# Designing a minibinder for the Spo0A C-terminal domain

The surface this binder covers is mostly helical, with a few loops at its edges. It belongs to a Eubacteriales protein containing the C-terminal domain of sporulation initiation factor Spo0A, and it mixes basic, polar and aromatic side chains.

Target sequence: MKPAVLHVLILSGSAESHHIIRFVGIRSTIRGFHFLLYALQLCLSDDTYLLSVYKSLYVDIDAQFGTSRDNVDHCIRTAISNCWYKGNRELLISITGYELKQKPANGEFIDILYNYLCQEG

Starting binder, 90 residues: QKIKWENLTIKEFDELFDKFFDKYLERIMDDDDDDDDDEDKAFEIQDRYDEKYDKYSDYIKKTGDDDDEESREYLKDLADLINDFQDLAA

Here is the predicted structure of the unmutated complex.
């Protein structure tokens, strides 16, 4: 059994995921917001999604929303740019837990938020 | 120099846009004159790029054809937006 993963699933939920995405400055009216929300829910259920973002995580996001892996990747990249340049870069850096010198790639960004949600547990 | 779009994949378009967007935004954030109009212009171009990208993505999903006239028109429009951003960043 994976006690830490089970603990996170009990204490974390879509409301917490929804809140952290908004707190870093990504508005819920952006399609990338909804892809990120679903991505975090998948990662919280099974953290092996983080090992293969394009081949695993985006496949299941694509299946849920009826789009394409390239469009999922694109929309998440845009959301991250909004966070970094227009949103709350300071909050993102503060929760990262290591030195974040440049705008993170999609996988790193998702990992940062996922680990934050696990720690809140 | 204008981007030669005929030889690029959609993924390469995104890489170029992201590169120019980041270069421009980091430059104006280092500038002592924090001009909100410059940031707004960059995000306006990003919004137009995202809208066209979504339409292209929907078209490809529906038709499965990335080599017809309409597909090439979408890619031309994306290239024009990247060139607009390159001009803004010049």
């Amino acid at each position: 059994m994976k006690p830490a993963v089970l603990h996170v699933l009990i204490l974390s939920g879509s409301a917490e995921s929804h809140h952290i995405i908004r707190f870093v400055g990504i508005r819920s009216t952006i399609r990338g917001f909804h892809f990120l929300l679903y991505a975090l829910q998948l990662c919280l259920s099974d953290d092996t999604y983080l090992l293969s973002v394009y081949k695993s995580l985006y496949v299941d996001i694509d299946a849920q929303f009826g789009t394409s892996r390239d469009n999922v990747d694109h929309c998440i990249r845009t959301a991250i740019s909004n966070c970094w340049y227009k949103g709350n870069r300071e909050l993102l850096i503060s929760i990262t837990g290591y030195e974040l010198k440049q705008k993170p790639a999609n996988g790193e960004f998702i990992d940062i938020l996922y680990n934050y949600l696990c720690q809140e547990g | 120099q204008k981007i030669k779009w005929e030889n690029l994949t959609i993924k390469e378009f995104d890489e170029l846009f992201d590169k120019f967007f980041d270069k421009y935004l980091e430059r104006i954030m280092d500038d002592d004159d924090d001009d909100d109009d410059d940031e707004d212009k960059a995000f306006e171009i990003q919004d137009r790029y995202d809208e066209k990208y979504d339409k292209y993505s929907d078209y490809i999903k529906k038709t499965g054809d990335d080599d017809d006239e309409e597909s090439r028109e979408y890619l031309k429009d994306l290239a024009d937006l990247i060139n607009d951003f390159q001009d803004l960043a010049a």

In the starting design, the binder's first helix runs past the target's His74, Arg77, Tyr85 and Lys103. Its second helix stretches from the target's Lys86, past Thr78, Asn71 and Arg31, to the loop holding Gly66 and Thr67.

All structures and outcomes here are computed, and none has been measured experimentally. Each variant adds mutations to the working design, the best binder so far, and is compared with it.

## 1. Binder positions 46 and 61

With glutamine 46 to leucine and lysine 61 to tyrosine in place, the binder is predicted to fall far short of the working design. In the second helix, the binder's Gln46 lies against the target's Thr78, while its Lys61 hydrogen bonds to the backbone of the target's Gly66. Leucine removes a polar amide, and tyrosine replaces a flexible, charged chain with a ring. The variant has no reliable bound pose, so the cause is unclear.

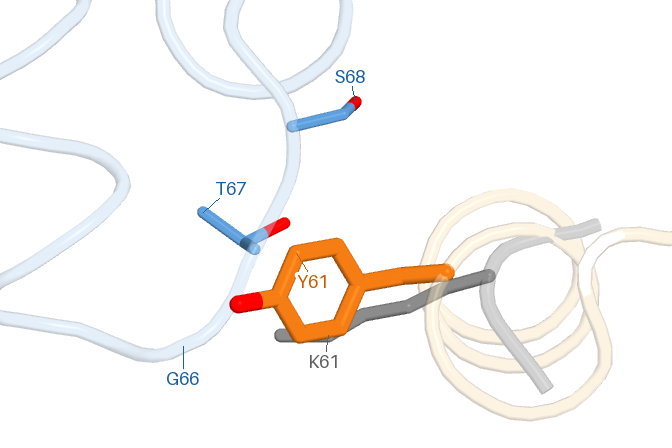
Lysine 61 to tyrosine near the target's Gly66, Thr67 and Ser68, with the old side chain gray, the new one orange and target residues blue. The close-ups each come from a single predicted structure, whose polar contacts are dashed; the text goes by what most predictions agree on, which may be fewer bonds.

## 2. Binder positions 18, 50 and 54

Under aspartate 18 to tryptophan, aspartate 50 to threonine and aspartate 54 to tyrosine, predicted affinity drops sharply. The binder's Asp18 and Asp54 form salt bridges with the target's Lys103 and Arg31, respectively, and its Asp50 hydrogen bonds to the target's His74 and Thr78. No convincing complex emerges. Stripping so much negative charge from opposite a basic surface is a plausible cause.

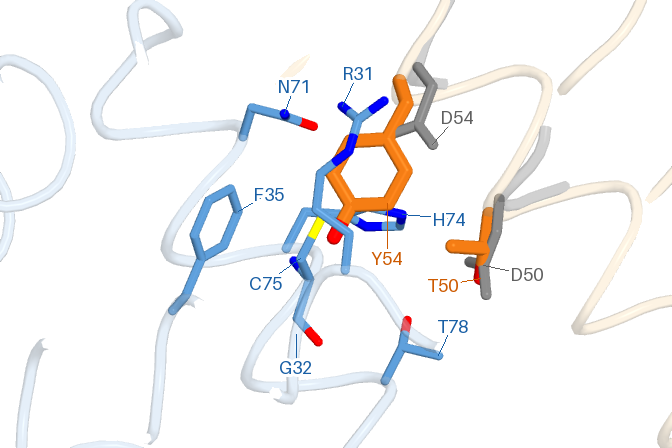
Aspartate 54 to tyrosine and aspartate 50 to threonine, laid onto the earlier pose near the target's Arg31, Asn71, His74 and Thr78.

## 3. Binder positions 18, 22 and 43

In the variant with aspartate 18 to serine, aspartate 22 to valine and phenylalanine 43 to tyrosine, predicted recognition is far poorer. The binder's Asp18 and Asp22 both pair with the target's Lys103, and Asp22 also hydrogen bonds to the target's Tyr85. Neither replacement is charged. The binder's Phe43 gains a hydroxyl where it meets the target's Asn82, Tyr85 and Lys86, but with the pose uncertain, these effects cannot be separated.

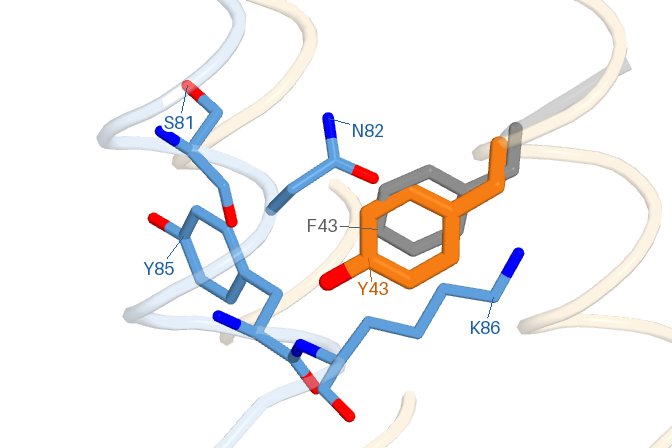
Phenylalanine 43 to tyrosine, laid onto the earlier pose beside the target's Asn82, Tyr85 and Lys86.

## 4. Binder positions 52, 61 and 85

Incorporating lysine 52 to arginine, lysine 61 to tyrosine and phenylalanine 85 to methionine is expected to boost affinity. Only the binder's Tyr61 consistently touches the target, resting on Gly66 and Thr67 without lysine's hydrogen bond. A flat ring may suit the exposed backbone around a glycine. Elsewhere, the binder's Asp14 and Asp18 lose contacts with the target's Arg77, and Asp18 loses its salt bridge to Lys103.

The contacts do not fully explain the gain, and the binder's Arg52 and Met85 could act through its fold. Since Tyr61 is tolerated here, Leu46 becomes the likelier problem in variant 1. All three mutations enter the working design.

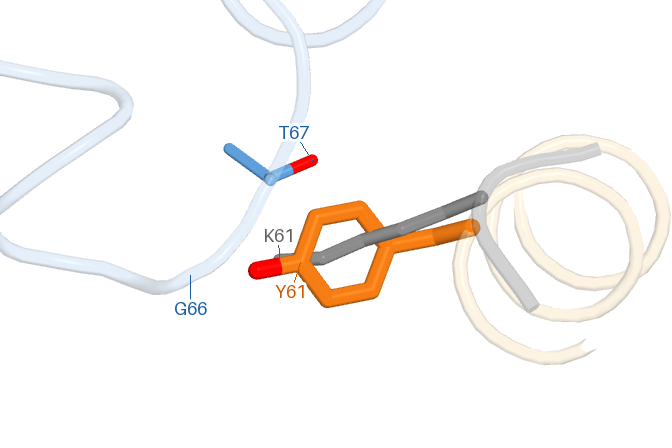
Lysine 61 to tyrosine beside the target's Gly66 and Thr67.

## 5. Binder positions 23, 43 and 52

Next come lysine 23 to methionine, phenylalanine 43 to tryptophan and arginine 52 to lysine, and the predicted call is little change in binding. Binder positions 23 and 52 make no lasting target contact. Trp43 keeps phenylalanine's contact with the target's Lys86 and exchanges Tyr85 for Ser81 and Asn82, so a larger aromatic ring seems to fit. The mutations are not kept.

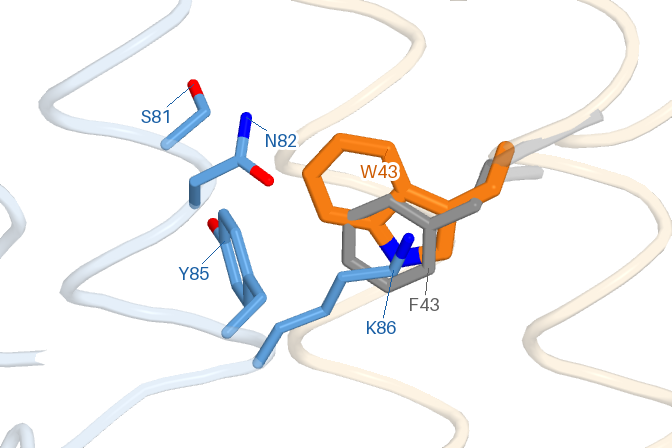
Phenylalanine 43 to tryptophan among the target's Ser81, Asn82, Tyr85 and Lys86.

## 6. Binder positions 26 and 43

With glutamate 26 to arginine and phenylalanine 43 to methionine, the modelled binder holds the target far less firmly. In the working design, the binder's Glu26 hydrogen bonds to the target's Trp84 and Tyr85 and forms a salt bridge with Arg89. Arginine could turn that attraction into repulsion, while methionine removes the ring lying against the target's Tyr85 and Lys86. No dependable pose shows which matters more.

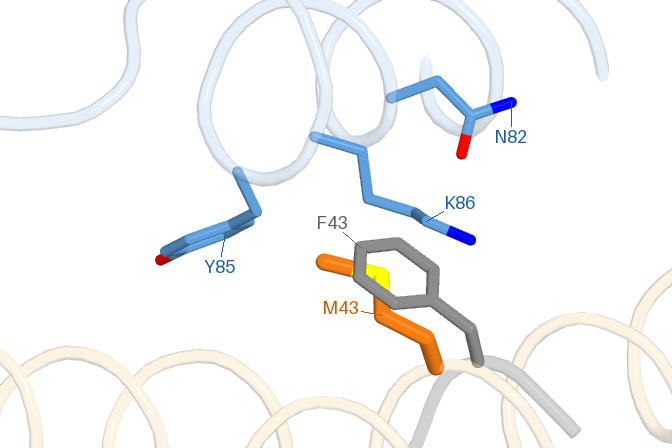
Phenylalanine 43 to methionine near the target's Asn82, Tyr85 and Lys86.

## 7. Binder positions 43, 54 and 57

With phenylalanine 43 to methionine, aspartate 54 to isoleucine and serine 57 to leucine in place, the binder appears much weaker in the prediction. Its Met43 still reaches the target's Lys86 but loses Tyr85. Ile54 leans on the target's Arg31 and Cys75 in place of the salt bridge to Arg31, and Leu57 touches Asp70 as well as Asn71.

Salt bridges form elsewhere, but the binder's Tyr53 loses its hydrogen bond to the backbone of the target's Asp70. Hydrophobic side chains may make contact in this polar patch while leaving its groups poorly satisfied.

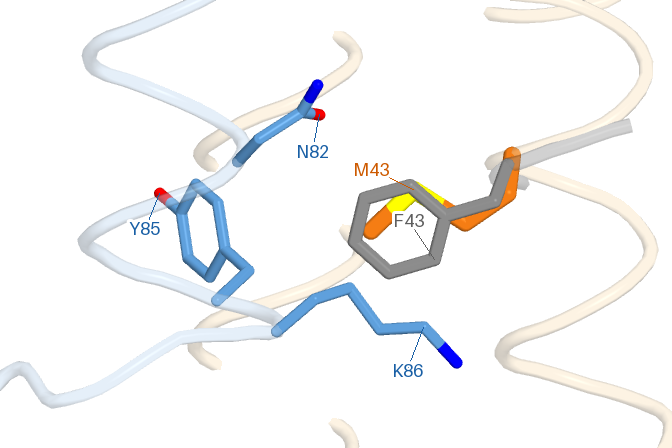
Phenylalanine 43 to methionine beside the target's Asn82, Tyr85 and Lys86.

## 8. Binder positions 26 and 58

Under glutamate 26 to tyrosine and aspartate 58 to arginine, computed affinity falls steeply. The binder's Tyr26 hydrogen bonds to the target's Trp84 and the backbone of Lys103, but gives up glutamate's contacts with Tyr85 and Arg89. The salt bridge from the binder's Asp54 to the target's Arg31 also disappears. Arg58 makes no stable contact, although both mutations make the binder less negative, which may matter against this basic face.

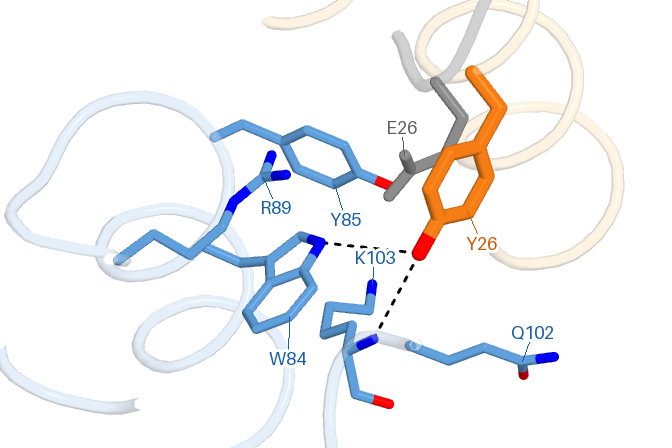
Glutamate 26 to tyrosine near the target's Trp84, Tyr85, Arg89 and Lys103.

## 9. Binder positions 58 and 61

In the variant with aspartate 58 to tryptophan and tyrosine 61 to histidine, predicted recognition is poorer. The binder's His61 only grazes the target's Gly66 and Thr67, and Trp58 finds no lasting partner. New packing elsewhere, on the target's Arg77, Thr78 and Asn82, evidently does not compensate. Either the looser loop contact or the lost charge could be responsible.

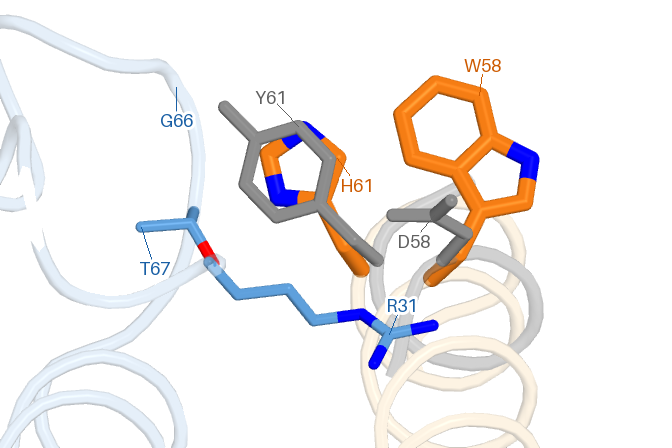
Tyrosine 61 to histidine and aspartate 58 to tryptophan near the target's Arg31, Gly66 and Thr67.

## 10. Binder positions 15 and 61

Incorporating glutamate 15 to serine and tyrosine 61 to histidine is predicted to leave affinity about the same. Binder position 15 merely brushes the target's Arg77 with either side chain. This time His61 hydrogen bonds to the backbone of the target's Gly66 and sits against Thr67. Histidine can apparently serve here, which casts suspicion on Trp58 in variant 9. The working design is unchanged.

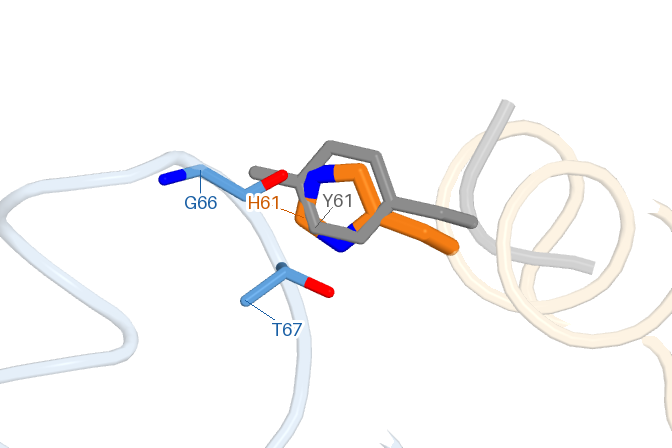
Tyrosine 61 to histidine beside the target's Gly66 and Thr67.

## 11. Binder positions 21, 22 and 50

For phenylalanine 21 to glutamine, aspartate 22 to leucine and aspartate 50 to leucine, the predicted call is greatly reduced binding. The binder's Phe21 and Asp22 both lie against the target's Tyr85, so that ring loses an aromatic neighbour and a hydrogen-bond partner together. Leucine also cannot reproduce Asp50's hydrogen bonds to the target's His74 and Thr78. The variant cannot be placed with confidence, and any of these losses may contribute.

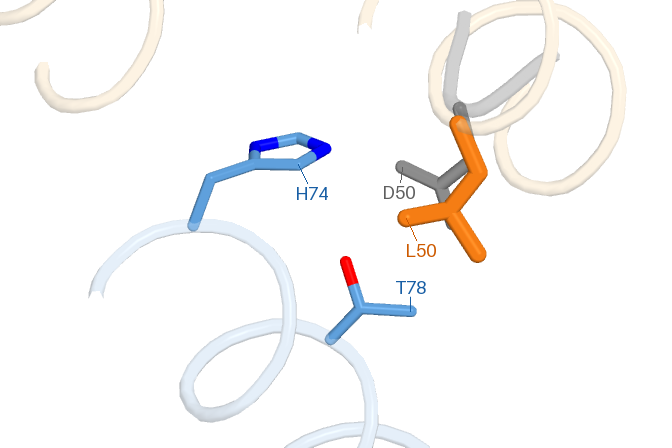
Aspartate 50 to leucine, laid onto the earlier pose beside the target's His74 and Thr78.

## 12. Binder positions 10, 14 and 22

With isoleucine 10 to leucine, aspartate 14 to tyrosine and aspartate 22 to phenylalanine, the binder's predicted grip is far weaker. Its Ile10 touches the target's Asp70, and leucine is a modest change there. The other mutations put bulky rings where small acids hydrogen bond to the target's His74 and Tyr85, and remove the charge facing Lys103. These look like the costlier changes, though no trustworthy pose confirms it.

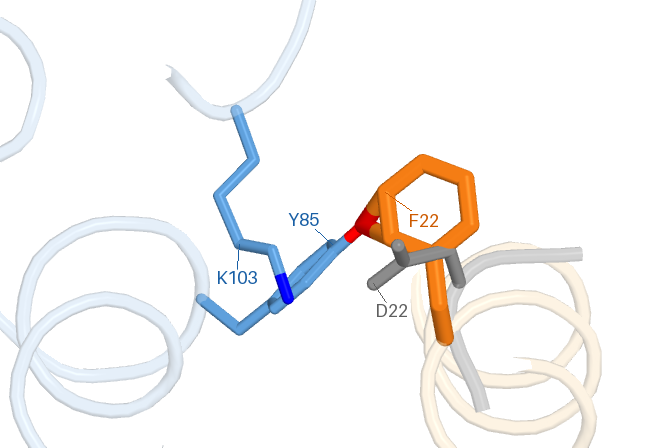
Aspartate 22 to phenylalanine near the target's Tyr85 and Lys103.

## 13. Binder positions 14 and 21

With aspartate 14 to glutamate and phenylalanine 21 to tyrosine in place, the binder is predicted to underperform the working design badly. Both mutations are conservative, adding a methylene opposite the target's His74 and a hydroxyl beside its Tyr85. Even so, the complex has no well-defined pose. At least one of these positions may need a precise fit.

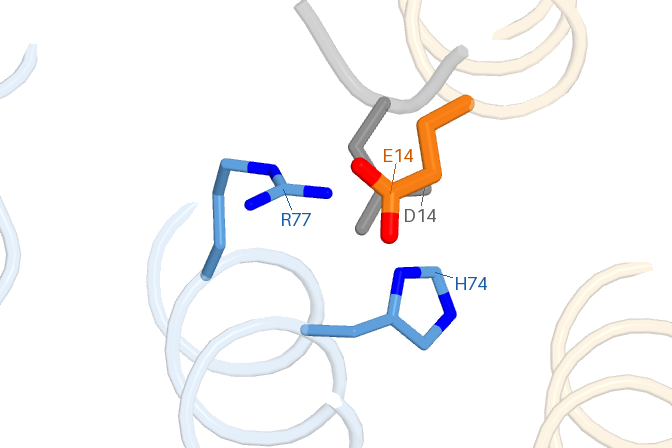
Aspartate 14 to glutamate near the target's His74 and Arg77.

## 14. Binder positions 25, 49 and 54

Under leucine 25 to asparagine, tyrosine 49 to aspartate and aspartate 54 to isoleucine, expected affinity goes far down. The binder's Leu25 and Tyr49 cover the target's Tyr85 and His74, respectively, and short polar replacements offer those rings less surface. Ile54 again removes the charge facing the target's Arg31. Lost packing and lost charge are both plausible causes, as the binder finds no clear placement.

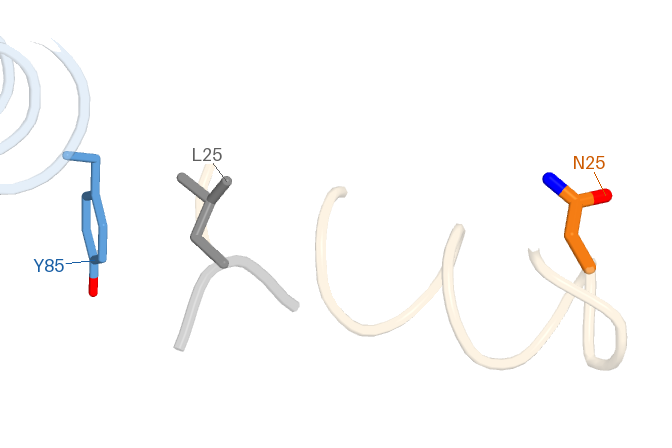
Leucine 25 to asparagine, laid onto the earlier pose beside the target's Tyr85.

## 15. Binder positions 18, 22 and 40

In the variant with aspartate 18 to asparagine, aspartate 22 to tyrosine and aspartate 40 to valine, predicted recognition is much poorer. The binder's Asp18 and Asp22 can pair with the target's Arg77 and Lys103, respectively, while its Asp40 has no regular partner. Neutral replacements cannot form those salt bridges. The pose is again unreliable, as with every replacement of Asp22 so far, though each comes with other mutations.

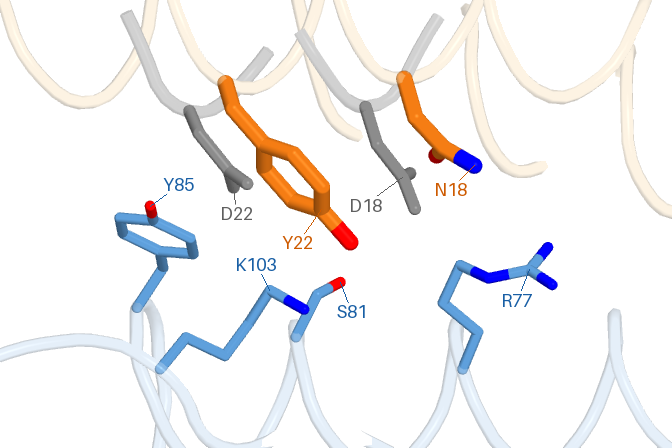
Aspartate 22 to tyrosine and aspartate 18 to asparagine near the target's Arg77, Tyr85 and Lys103.

## 16. Binder positions 14 and 61

Incorporating aspartate 14 to serine and tyrosine 61 to histidine is expected to reduce affinity greatly. The binder's Ser14 hydrogen bonds to the target's His74 and Arg77, and His61 still covers Gly66 and Thr67. Farther away, the binder's Glu26 loses the target's Arg89, and its Tyr53 loses the backbone of Asp70.

The local contacts do little to explain so large a drop. Because His61 is tolerated in variant 10, suspicion falls on Ser14. Together with the tyrosine and glutamate variants, this suggests position 14 needs both aspartate's charge and its short reach.

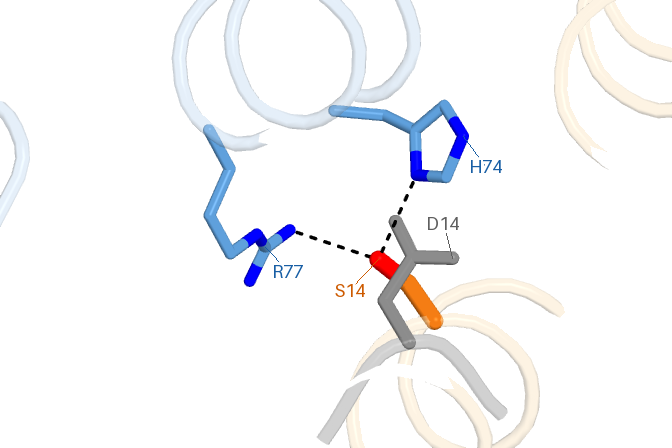
Aspartate 14 to serine beside the target's His74 and Arg77.

## 17. Binder positions 29 and 54

For methionine 29 to glutamate and aspartate 54 to glutamine, the predicted call is enhanced binding. The binder's Glu29 keeps methionine's contact with the target's Tyr85 and turns simple packing on Arg89 into a salt bridge. Its neighbour Glu26 lets go of the target's Trp84 and Tyr85.

The binder's Gln54 trades the salt bridge to the target's Arg31 for packing against it, and hydrogen bonds to Asn71. Charge is therefore apparently dispensable at position 54, where a flexible polar side chain may fit better than isoleucine or tyrosine. Neither mutation is tested alone, and both are carried forward.

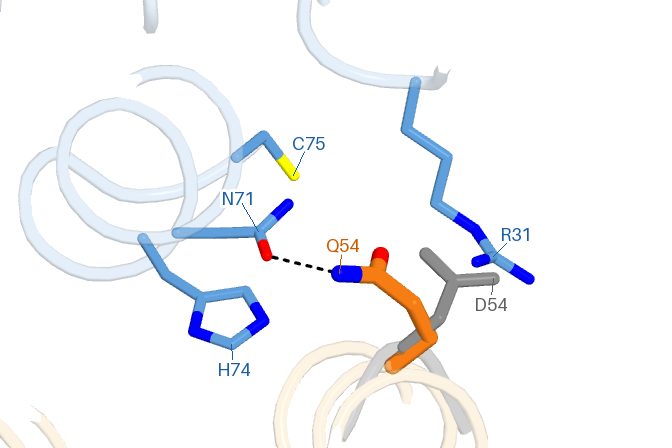
Aspartate 54 to glutamine among the target's Arg31, Asn71, His74 and Cys75.

## The final design

Variant 17 is the best design overall, with a confidently modelled interface and far better predicted binding than the start. It carries Arg52, Tyr61 and Met85 from variant 4, together with Glu29 and Gln54.

Final binder: QKIKWENLTIKEFDELFDKFFDKYLERIEDDDDDDDDDEDKAFEIQDRYDERYQKYSDYIYKTGDDDDEESREYLKDLADLINDMQDLAA

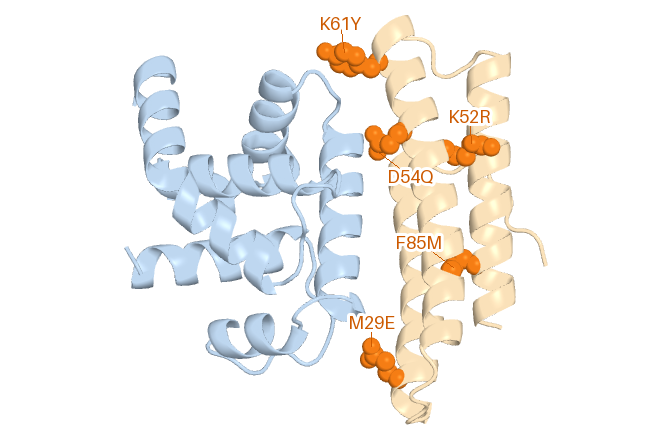
The final complex, with the target pale blue, the binder pale orange and side chains that differ from the start shown as orange spheres.

## What this target wants from a binder

The predictions favor acids facing the target's basic and polar groups. The binder's Asp14 meets the target's His74 and Arg77, Asp22 meets Tyr85 and Lys103, Glu29 meets Arg89, and Asp50 meets Arg31 and His74. The best design also retains Asp18 against the target's Arg77.

They also favor good cover for the target's rings, with the binder's Phe21, Leu25 and Phe43 around Tyr85, and its Tyr49 and Tyr53 against His74. Tryptophan appears acceptable at binder position 43. Glutamine suits position 54, between the target's Arg31 and Asn71, and tyrosine or possibly histidine suits position 61, over its Gly66 and Thr67.

The predictions disfavor replacing the binder's interface acids with hydrophobic or basic residues, losing the aromatic ring at position 43, and making even conservative changes at positions 14 and 21 together. Since every variant combines mutations, each preference at a single position remains an inference.